Shaping a nanobody to a charged helical surface

A helical surface crowded with charged and polar side chains poses a chemical problem: water already solvates these groups well, and a binder must compensate for any it covers. The site here, on a peptide ABC transporter substrate-binding protein from Thioalkalivibrio, mixed acids, arginines and glutamines with a few alanines and a tyrosine. All structures and binding outcomes described here were computed, not measured.

Target sequence: MIKESDWKRFSRLKETALDRYCERALADCRATMEQEDRSNHERFLDLYQQLNEANERLAFIFDRHARSKALDQFRCMRHDGLIEDAELEGFTTEFVEKTRPRGP

Starting nanobody: EVQLQASGGGLVQAGGSLRLSCAASGRTDGNRNMAWFRQAPGKEREFVTAISLGFRRTSYTDSVKGRFTISRDNAKNTVYLEMNSLKPEDTAVYYCATSDSILFSSAGQLEVYDYWGQGTQVTVSS

Computed backbone of the complex, before any changes:
């Protein structure tokens, strides 16, 4: 059960995290296009693969906006570095602990 | 599960060279980034360099650019770090790490790395 306050915070941060994810994915794409030591065909194929893989991860993390998905989605967002530590303030302790990513 | 074995550390005089190796075993398929981090006594673990599996991307922290080179042998699932022109400030335990995360733009962030090696000590004397 997700508390309503955690759900509202999660919903706002999810929008921000999605934009951060896309910004980083687009930066990866720019780097591929700038590899001047590779042929146009090689860069074209790499770009296609990069976007497909990025979009699959995007869908895994962000698709479907539902309370039942919130814990798993936030855990993924934290794992991918899309949430800053200061942004965890205001969530319940239970929510922060349940969404802690795997670490060393 | 991925297991990482780092080796190649040692004691070397300033200006010297070392080559570190990090061999990955277990489930090693998929797109992932492999990286070296280091931790000096009393400091936080910091990013040194990373290499991507399939897109020929490398990244280096500024203090090692031009001196360190990361490379990868995909057939052996092994990453190498050639360290040249070593300085006393390079003294640290060097850790290799790998991530199942896709984005290379995040490769410098500790939290994206799922699997870590035990570390190998590099000591550079003046």
């Amino acid at each position: 059960m997700i508390k309503e306050s955690d759900w509202k915070r999660f919903s706002r941060l999810k929008e921000t995290a999605l934009d951060r994810y896309c910004e980083r994915a687009l930066a990866d794409c720019r780097a591929t296009m700038e590899q001047e030591d590779r042929s146009n065909h090689e860069r074209f194929l790499d770009l296609y693969q990069q976007l497909n893989e990025a979009n699959e991860r995007l869908a895994f993390i962000f698709d479907r906006h539902a309370r039942s998905k919130a814990l798993d989605q936030f855990r993924c967002m934290r794992h991918d570095g899309l949430i800053e530590d200061a942004e965890l303030e205001g969530f319940t302790t239970e929510f922060v602990e349940k969404t802690r990513p795997r670490g060393p | 599960e991925v297991q990482l074995q780092a080796s190649g550390g040692g004691l070397v005089q300033a200006g010297g060279s070392l080559r570190l190796s990090c061999a990955a075993s277990g489930r090693t398929d998929g797109n992932r980034n492999m990286a070296w981090f280091r931790q000096a006594p009393g400091k936080e673990r910091e990013f040194v360099t990373a290499i991507s599996l399939g897109f020929r991307r490398t990244s280096y922290t500024d203090s090692v650019k031009g001196r360190f080179t990361i490379s990868r042998d995909n057939a052996k699932n092994t990453v190498y770090l050639e360290m040249n022109s070593l300085k006393p400030e390079d003294t640290a335990v060097y850790y290799c790490a790998t991530s199942d995360s896709i984005l290379f733009s995040s490769a410098g962030q500790l939290e994206v790395y799922d699997y870590w090696g035990q570390g190998t000590q590099v000591t550079v004397s003046s």

Numbering runs sequentially along each chain and follows no antibody scheme. The starting nanobody met the target mainly through CDR2 and CDR3. Each mutant was made from, and compared with, the best design so far, called the parent.

The first substitution, G54R, replaced a CDR2 glycine that had no steady contact with the target. The modelled interface improved, and this mutant became the parent. The arginine found no steady partner either, and neighbouring Phe55 lost its backbone hydrogen bond to target Gln35, so the contacts did not explain the gain.

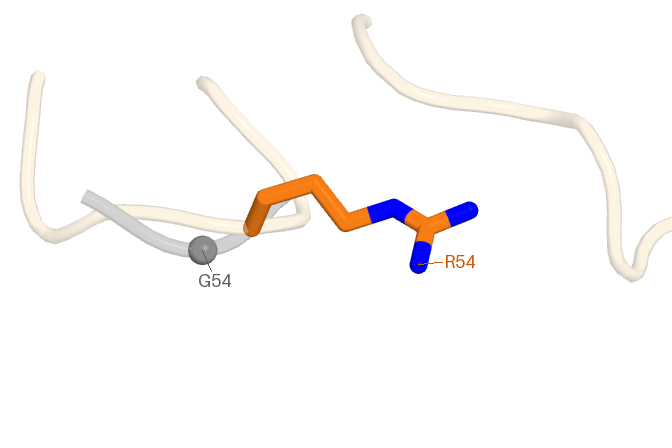
G54R, with no target residue near enough to draw; close-ups show the old side chain in gray, the new one in orange and target residues in blue. These views use one predicted model apiece and draw its polar contacts as dashes; the discussion ignores those that don't recur across predictions.

L103I and S106N came together in CDR3, where Leu103 lay against target Tyr21, Arg24 and Ala25, and Ser106 hydrogen-bonded to that same arginine. The modelled interface deteriorated sharply, and the nanobody could not be placed reliably. Isoleucine's branching or asparagine's extra bulk may have spoiled the fit, but their effects could not be separated.

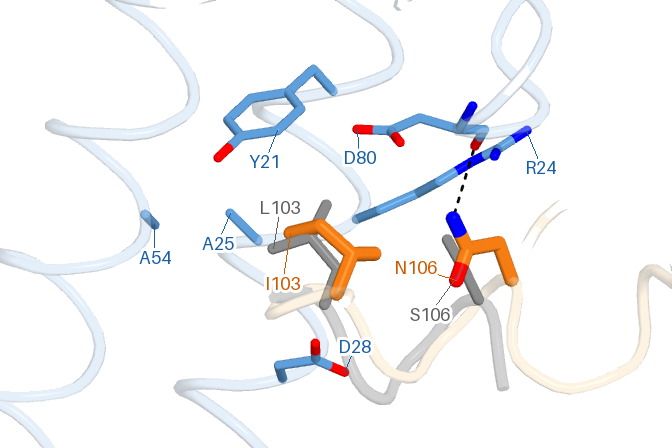
L103I and S106N, with target residues including Tyr21, Arg24, Ala25 and Asp80.

In CDR1, R32I replaced an arginine that formed a salt bridge with target Glu53 in the parent. A large deterioration of the modelled interface followed, with no dependable binding geometry. Isoleucine has neither the charge nor the reach for that bridge, whose loss was the likely cause.

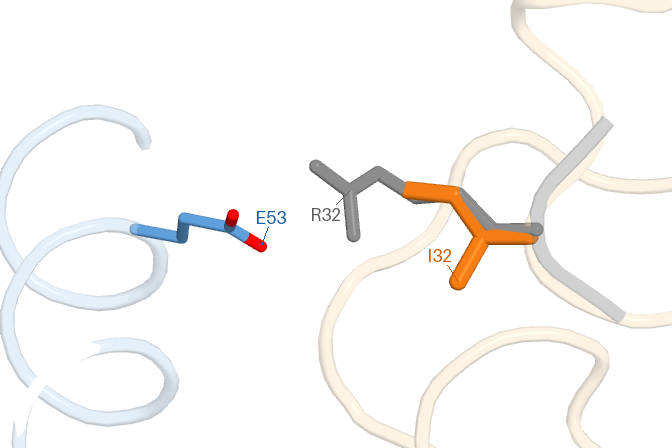
R32I beside target Glu53.

F55N and F104N exchanged aromatic rings for amides. Phe55 in CDR2 rested on target Asp46 and Gln50, while Phe104 in CDR3 bonded through its backbone to target Asp28. The modelled interface deteriorated greatly, leaving the nanobody's position uncertain. Lost hydrophobic bulk was a plausible reason, though this mutant could not say at which position.

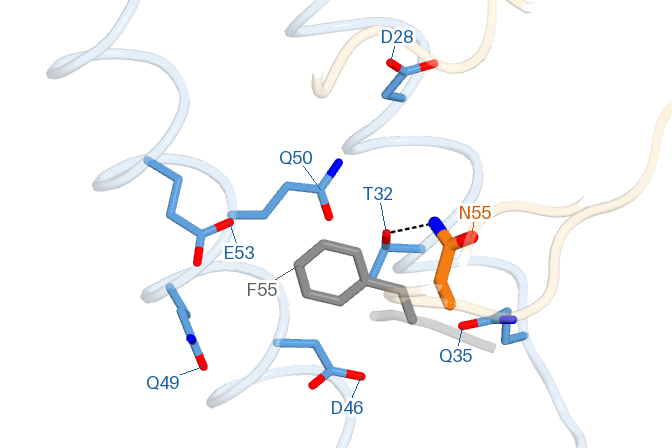
F55N among target residues including Gln35, Asp46, Gln49 and Gln50.

S106D put an acid in place of the serine that hydrogen-bonded to target Arg24. The modelled interface deteriorated severely, and no credible complex emerged. An acid beside an arginine looks attractive, but target Asp80 was also nearby and may have repelled it.

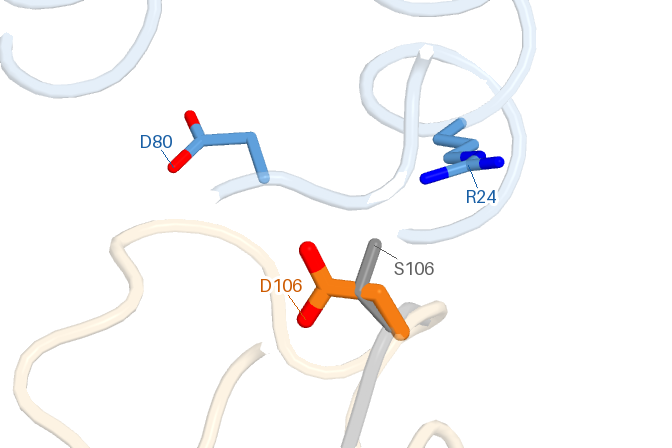
S106D with target Arg24 and Asp80.

V112Q changed a CDR3 valine that sat against target Asp80. Here the modelled interface deteriorated steeply, with no trustworthy placement. The compact, nonpolar valine may have provided a fit, or supported a loop shape, that flexible glutamine could not.

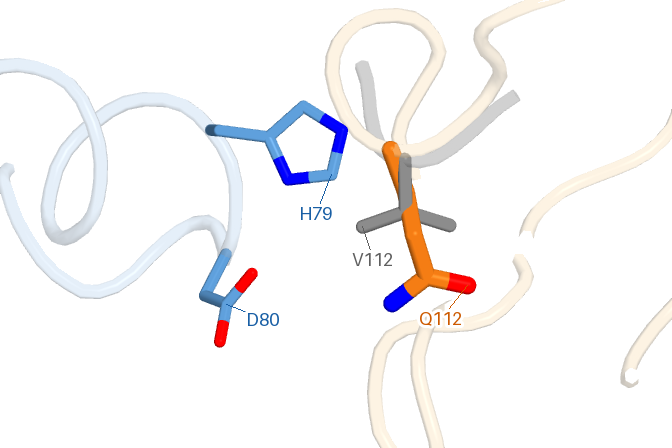
V112Q near target His79 and Asp80.

The next mutant combined F55T and V112N, altering the ring on target Asp46 and Gln50 and the valine on target Asp80. The modelled interface deteriorated heavily, and the docking was unresolved. A polar residue at 112 was again a suspect, but the threonine could have contributed.

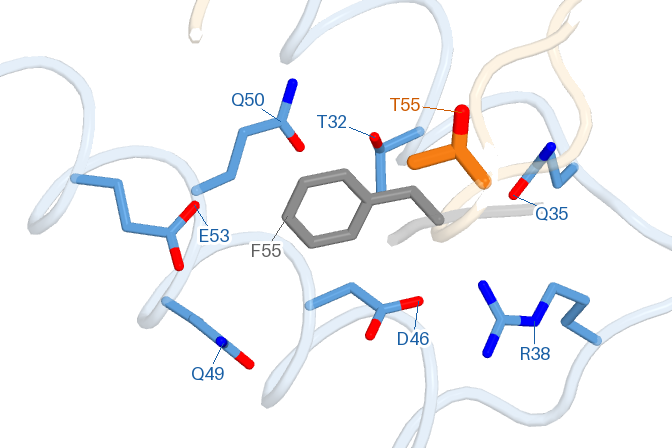
F55T with target residues including Gln35, Asp46, Gln49 and Gln50.

V112K placed a positive charge where the valine met target Asp80. The modelled interface again deteriorated by a wide margin, without a settled orientation. Opposite charge was not enough; taken together, the variants suggested that this position favored valine's shape and nonpolar character.

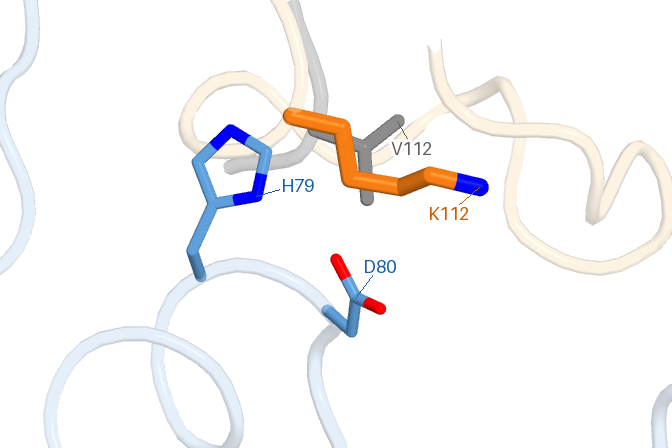
V112K near target His79 and Asp80.

R57L and S105A both changed partners of target Asp28. The nanobody's Arg57, in CDR2, formed a salt bridge with it and touched target Ala31. Ser105, in CDR3, bonded to it through side chain and backbone, and also leaned on target Arg24 and hydrogen-bonded to that residue's backbone. The modelled interface improved greatly, giving a new parent.

Leu57 kept the contact with target Ala31, and Ala105 kept both the contact with target Arg24 and the backbone bond to Asp28. Elsewhere, Arg54 gained a salt bridge to target Glu53, Phe55 recovered its bond to target Gln35, and Gln109 bonded to the backbone of target Gly81. The lost polar interactions may not have repaid the cost of shedding water, although neither substitution could be credited alone.

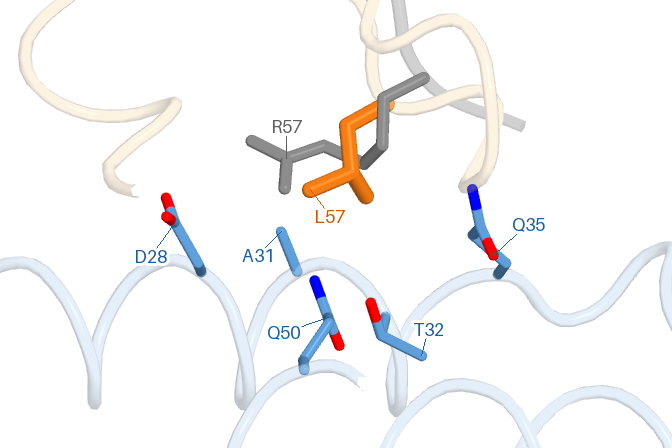
R57L with target residues including Asp28, Ala31 and Thr32.

R54L and A105G replaced the arginine now bridging to target Glu53 and the alanine lying on target Arg24. The modelled interface deteriorated, so the parent stayed. Leu54 merely touched the glutamate, while Gly105 kept the backbone bond to target Asp28 but left Arg24. Gln109 lost its hold on target Arg24 and Gly81. New interactions of Asp100 with target Arg57 and Ser101 with target Asp80 apparently did not compensate, and either substitution could have been responsible.

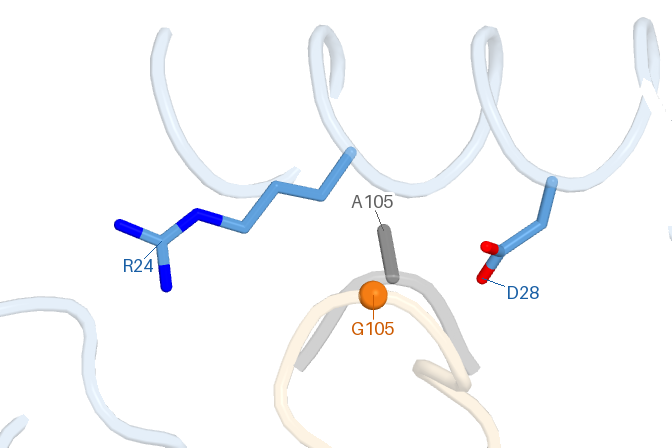
A105G with target Arg24 and Asp28.

A107P changed a CDR3 alanine with no steady target contact. The modelled interface deteriorated markedly. Proline made no contact either, but Ser106 lost its hydrogen bond to target Arg24, and Arg56 its backbone bond to target Gln35. The constrained backbone probably displaced the adjacent serine.

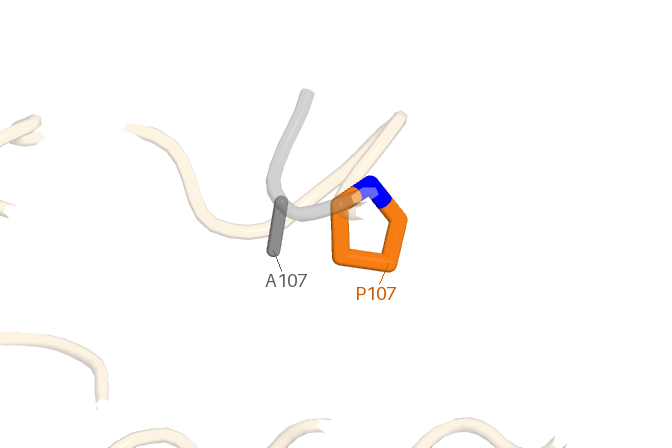
A107P, with no target residue close enough to be drawn.

L103N altered only the leucine nestled against target Tyr21, Arg24 and Ala25. The result was a large deterioration of the modelled interface, with no reliable arrangement of the chains. The tyrosine ring, the arginine's hydrocarbon stem and the alanine methyl offered a nonpolar patch that probably suited an amide poorly.

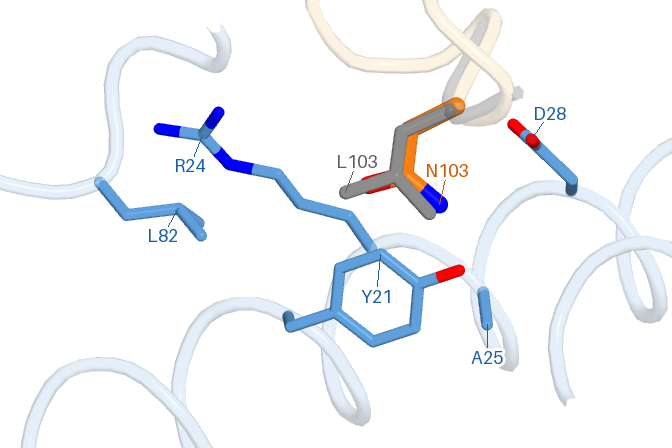
L103N with target residues including Tyr21, Arg24 and Ala25.

F55N was then made alone, on a parent whose Phe55 covered target Asp46, Gln49 and Gln50 and bonded through its backbone to target Gln35. The modelled interface was essentially unchanged, and the parent was retained. Asn55 kept the backbone bond and hydrogen-bonded to target Gln50, perhaps offsetting the lost ring contacts, while Arg56 lost its bond to target Gln35. This cast suspicion on F104N in the earlier pair, though the parent had since changed.

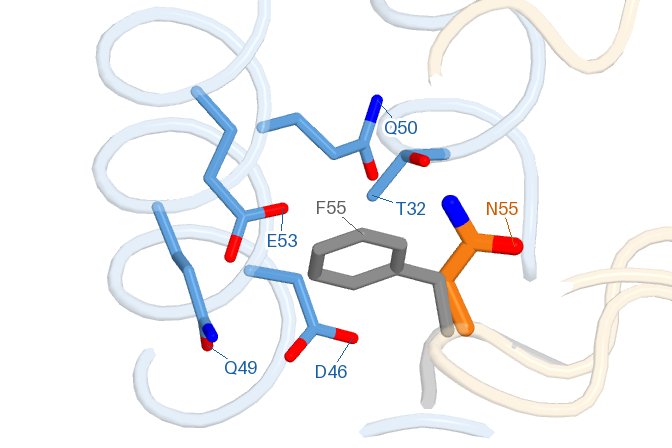
F55N with target residues including Asp46, Gln49 and Gln50.

S106E offered a longer acid in place of the serine bonded to target Arg24. The modelled interface deteriorated. Glu106 did form a salt bridge with that arginine, but it also pressed against the like-charged target Asp80, and Gln109 lost its contacts with target Arg24 and Gly81. Small, neutral serine seemed to suit the space between these opposite charges better than anything else tried.

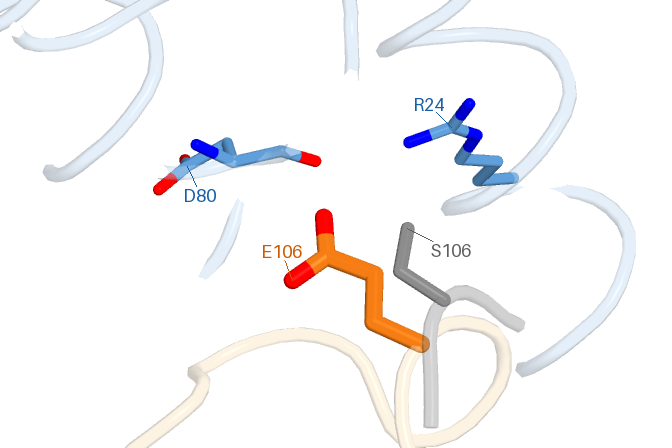
S106E with target Arg24 and Asp80.

F104L was paired with Y113M in CDR3. Phe104 met target Asp28 through its backbone, and Tyr113 had no steady contact. The modelled interface held about level, and neither substitution was kept. Leu104 preserved the backbone bond and Met113 stayed clear of the target. Leu57 reached target Thr32, while Phe55 lost target Gln35 and Asp46. An aromatic ring seemed dispensable at 104, at least in this combination.

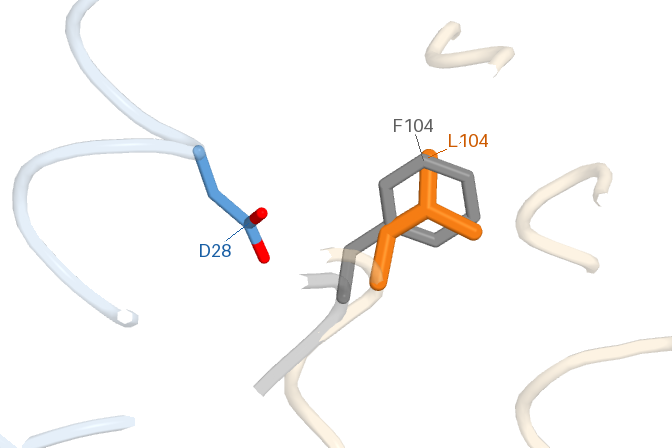
F104L beside target Asp28.

L57F and F104W enlarged the leucine on target Ala31 and the phenylalanine whose backbone bonded to target Asp28. The modelled interface deteriorated substantially. Phe57 spread across target Ala31, Thr32 and Gln35, and Trp104 kept the backbone bond. However, Phe55 lost target Gln35 and Gln49, and Gln109 its bond to target Gly81, although Leu110 reached target Pro104. Extra bulk at either position may have shifted the loops.

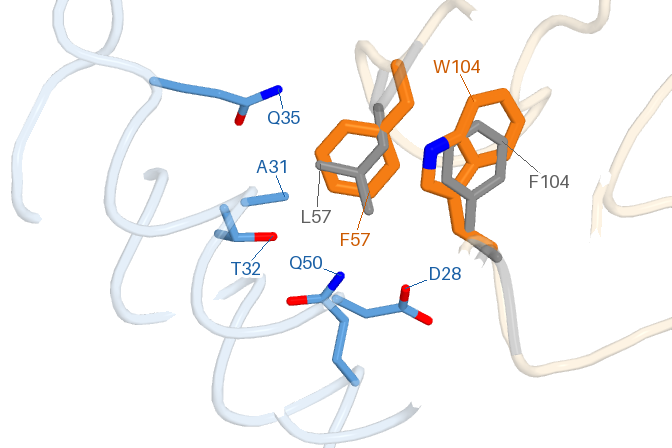
L57F and F104W, with target residues including Asp28, Ala31, Thr32 and Gln35.

S101V replaced a CDR3 serine lacking any steady target contact. The modelled interface improved, and the valine was carried forward. It settled against target Asp80, while Asp100 gained a hydrogen bond to target His79. This added fit apparently outweighed the loss of Phe55's bond to target Gln35, Ile102's contact with target Ala54 and Glu111's with target Gly81, as well as Glu111's approach to the like-charged target Asp85.

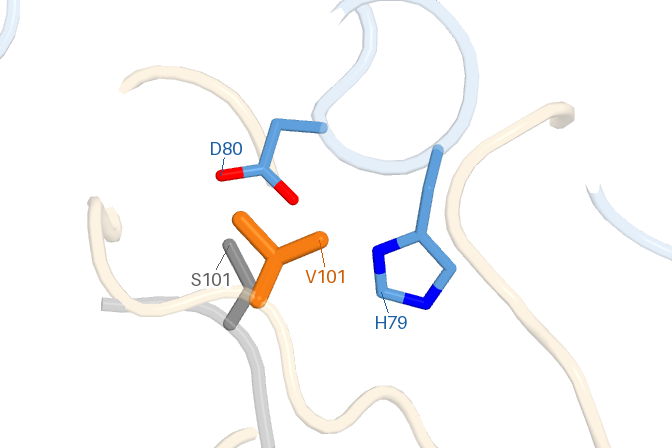
S101V with target His79 and Asp80.

A105P replaced the alanine that touched target Arg24 and bonded through its backbone to target Asp28. The modelled interface deteriorated drastically. Pro105 made no steady contact, and Ser106 let go of target Arg24. Proline has no backbone NH to donate to an aspartate, which likely explained much of the loss.

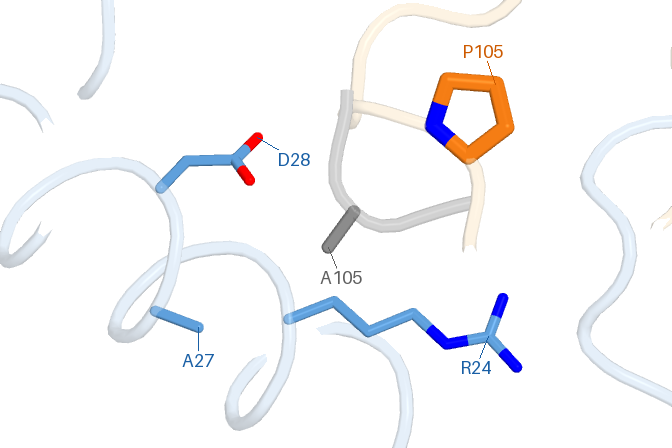
A105P with target Arg24, Ala27 and Asp28.

A107P was repeated on the newer parent, where the alanine still had no steady contact. The modelled interface deteriorated, though less than before. Proline again touched nothing steadily and Ser106 again lost target Arg24, supporting an effect on loop shape.

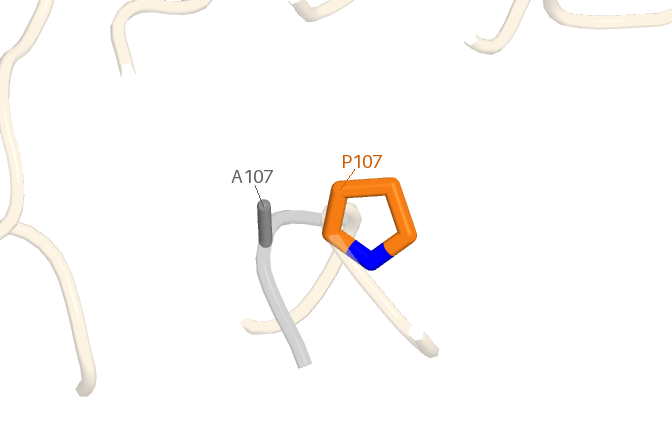
A107P, with no target residue within drawing distance.

The best design overall carried G54R, R57L, S105A and S101V. Its modelled interface was greatly improved over the start and was predicted with confidence.

Final nanobody: EVQLQASGGGLVQAGGSLRLSCAASGRTDGNRNMAWFRQAPGKEREFVTAISLRFRLTSYTDSVKGRFTISRDNAKNTVYLEMNSLKPEDTAVYYCATSDVILFASAGQLEVYDYWGQGTQVTVSS

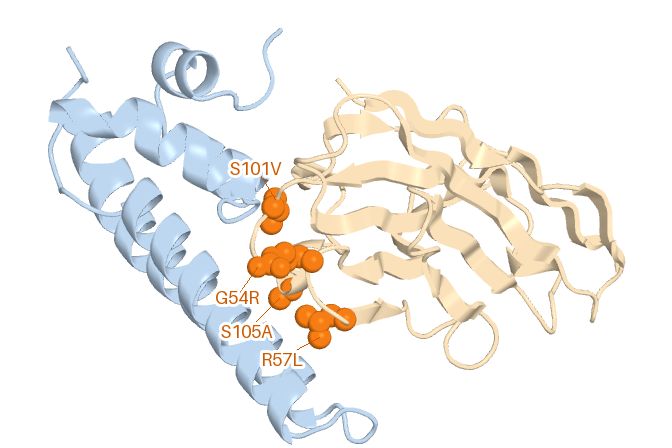
The final complex, with the target in pale blue, the nanobody in pale orange and side chains that differ from the start as orange spheres.

The predictions favored a CDR3 fitted closely around target Arg24 and Asp28: leucine at 103 on the nonpolar patch, backbone bonds from 104 and 105, alanine at 105, and small, neutral serine at 106. They favored valine at 101 against target Asp80, valine retained at 112, and leucine at 57, tested together with Ala105, against target Ala31. Positive charge suited target Glu53, which paired with the nanobody's Arg32 and Arg54. Position 55 accepted asparagine in the later parent, and 104 accepted leucine alongside Y113M.

The predictions argued against proline at 105 or 107, acids at 106, polar residues at 103 or 112, removing Arg32, and enlarging 57 and 104 together. Around target Arg24, Asp28 and Asp80, they favored compact side chains and intact backbone hydrogen bonds over simply answering each charge with its opposite.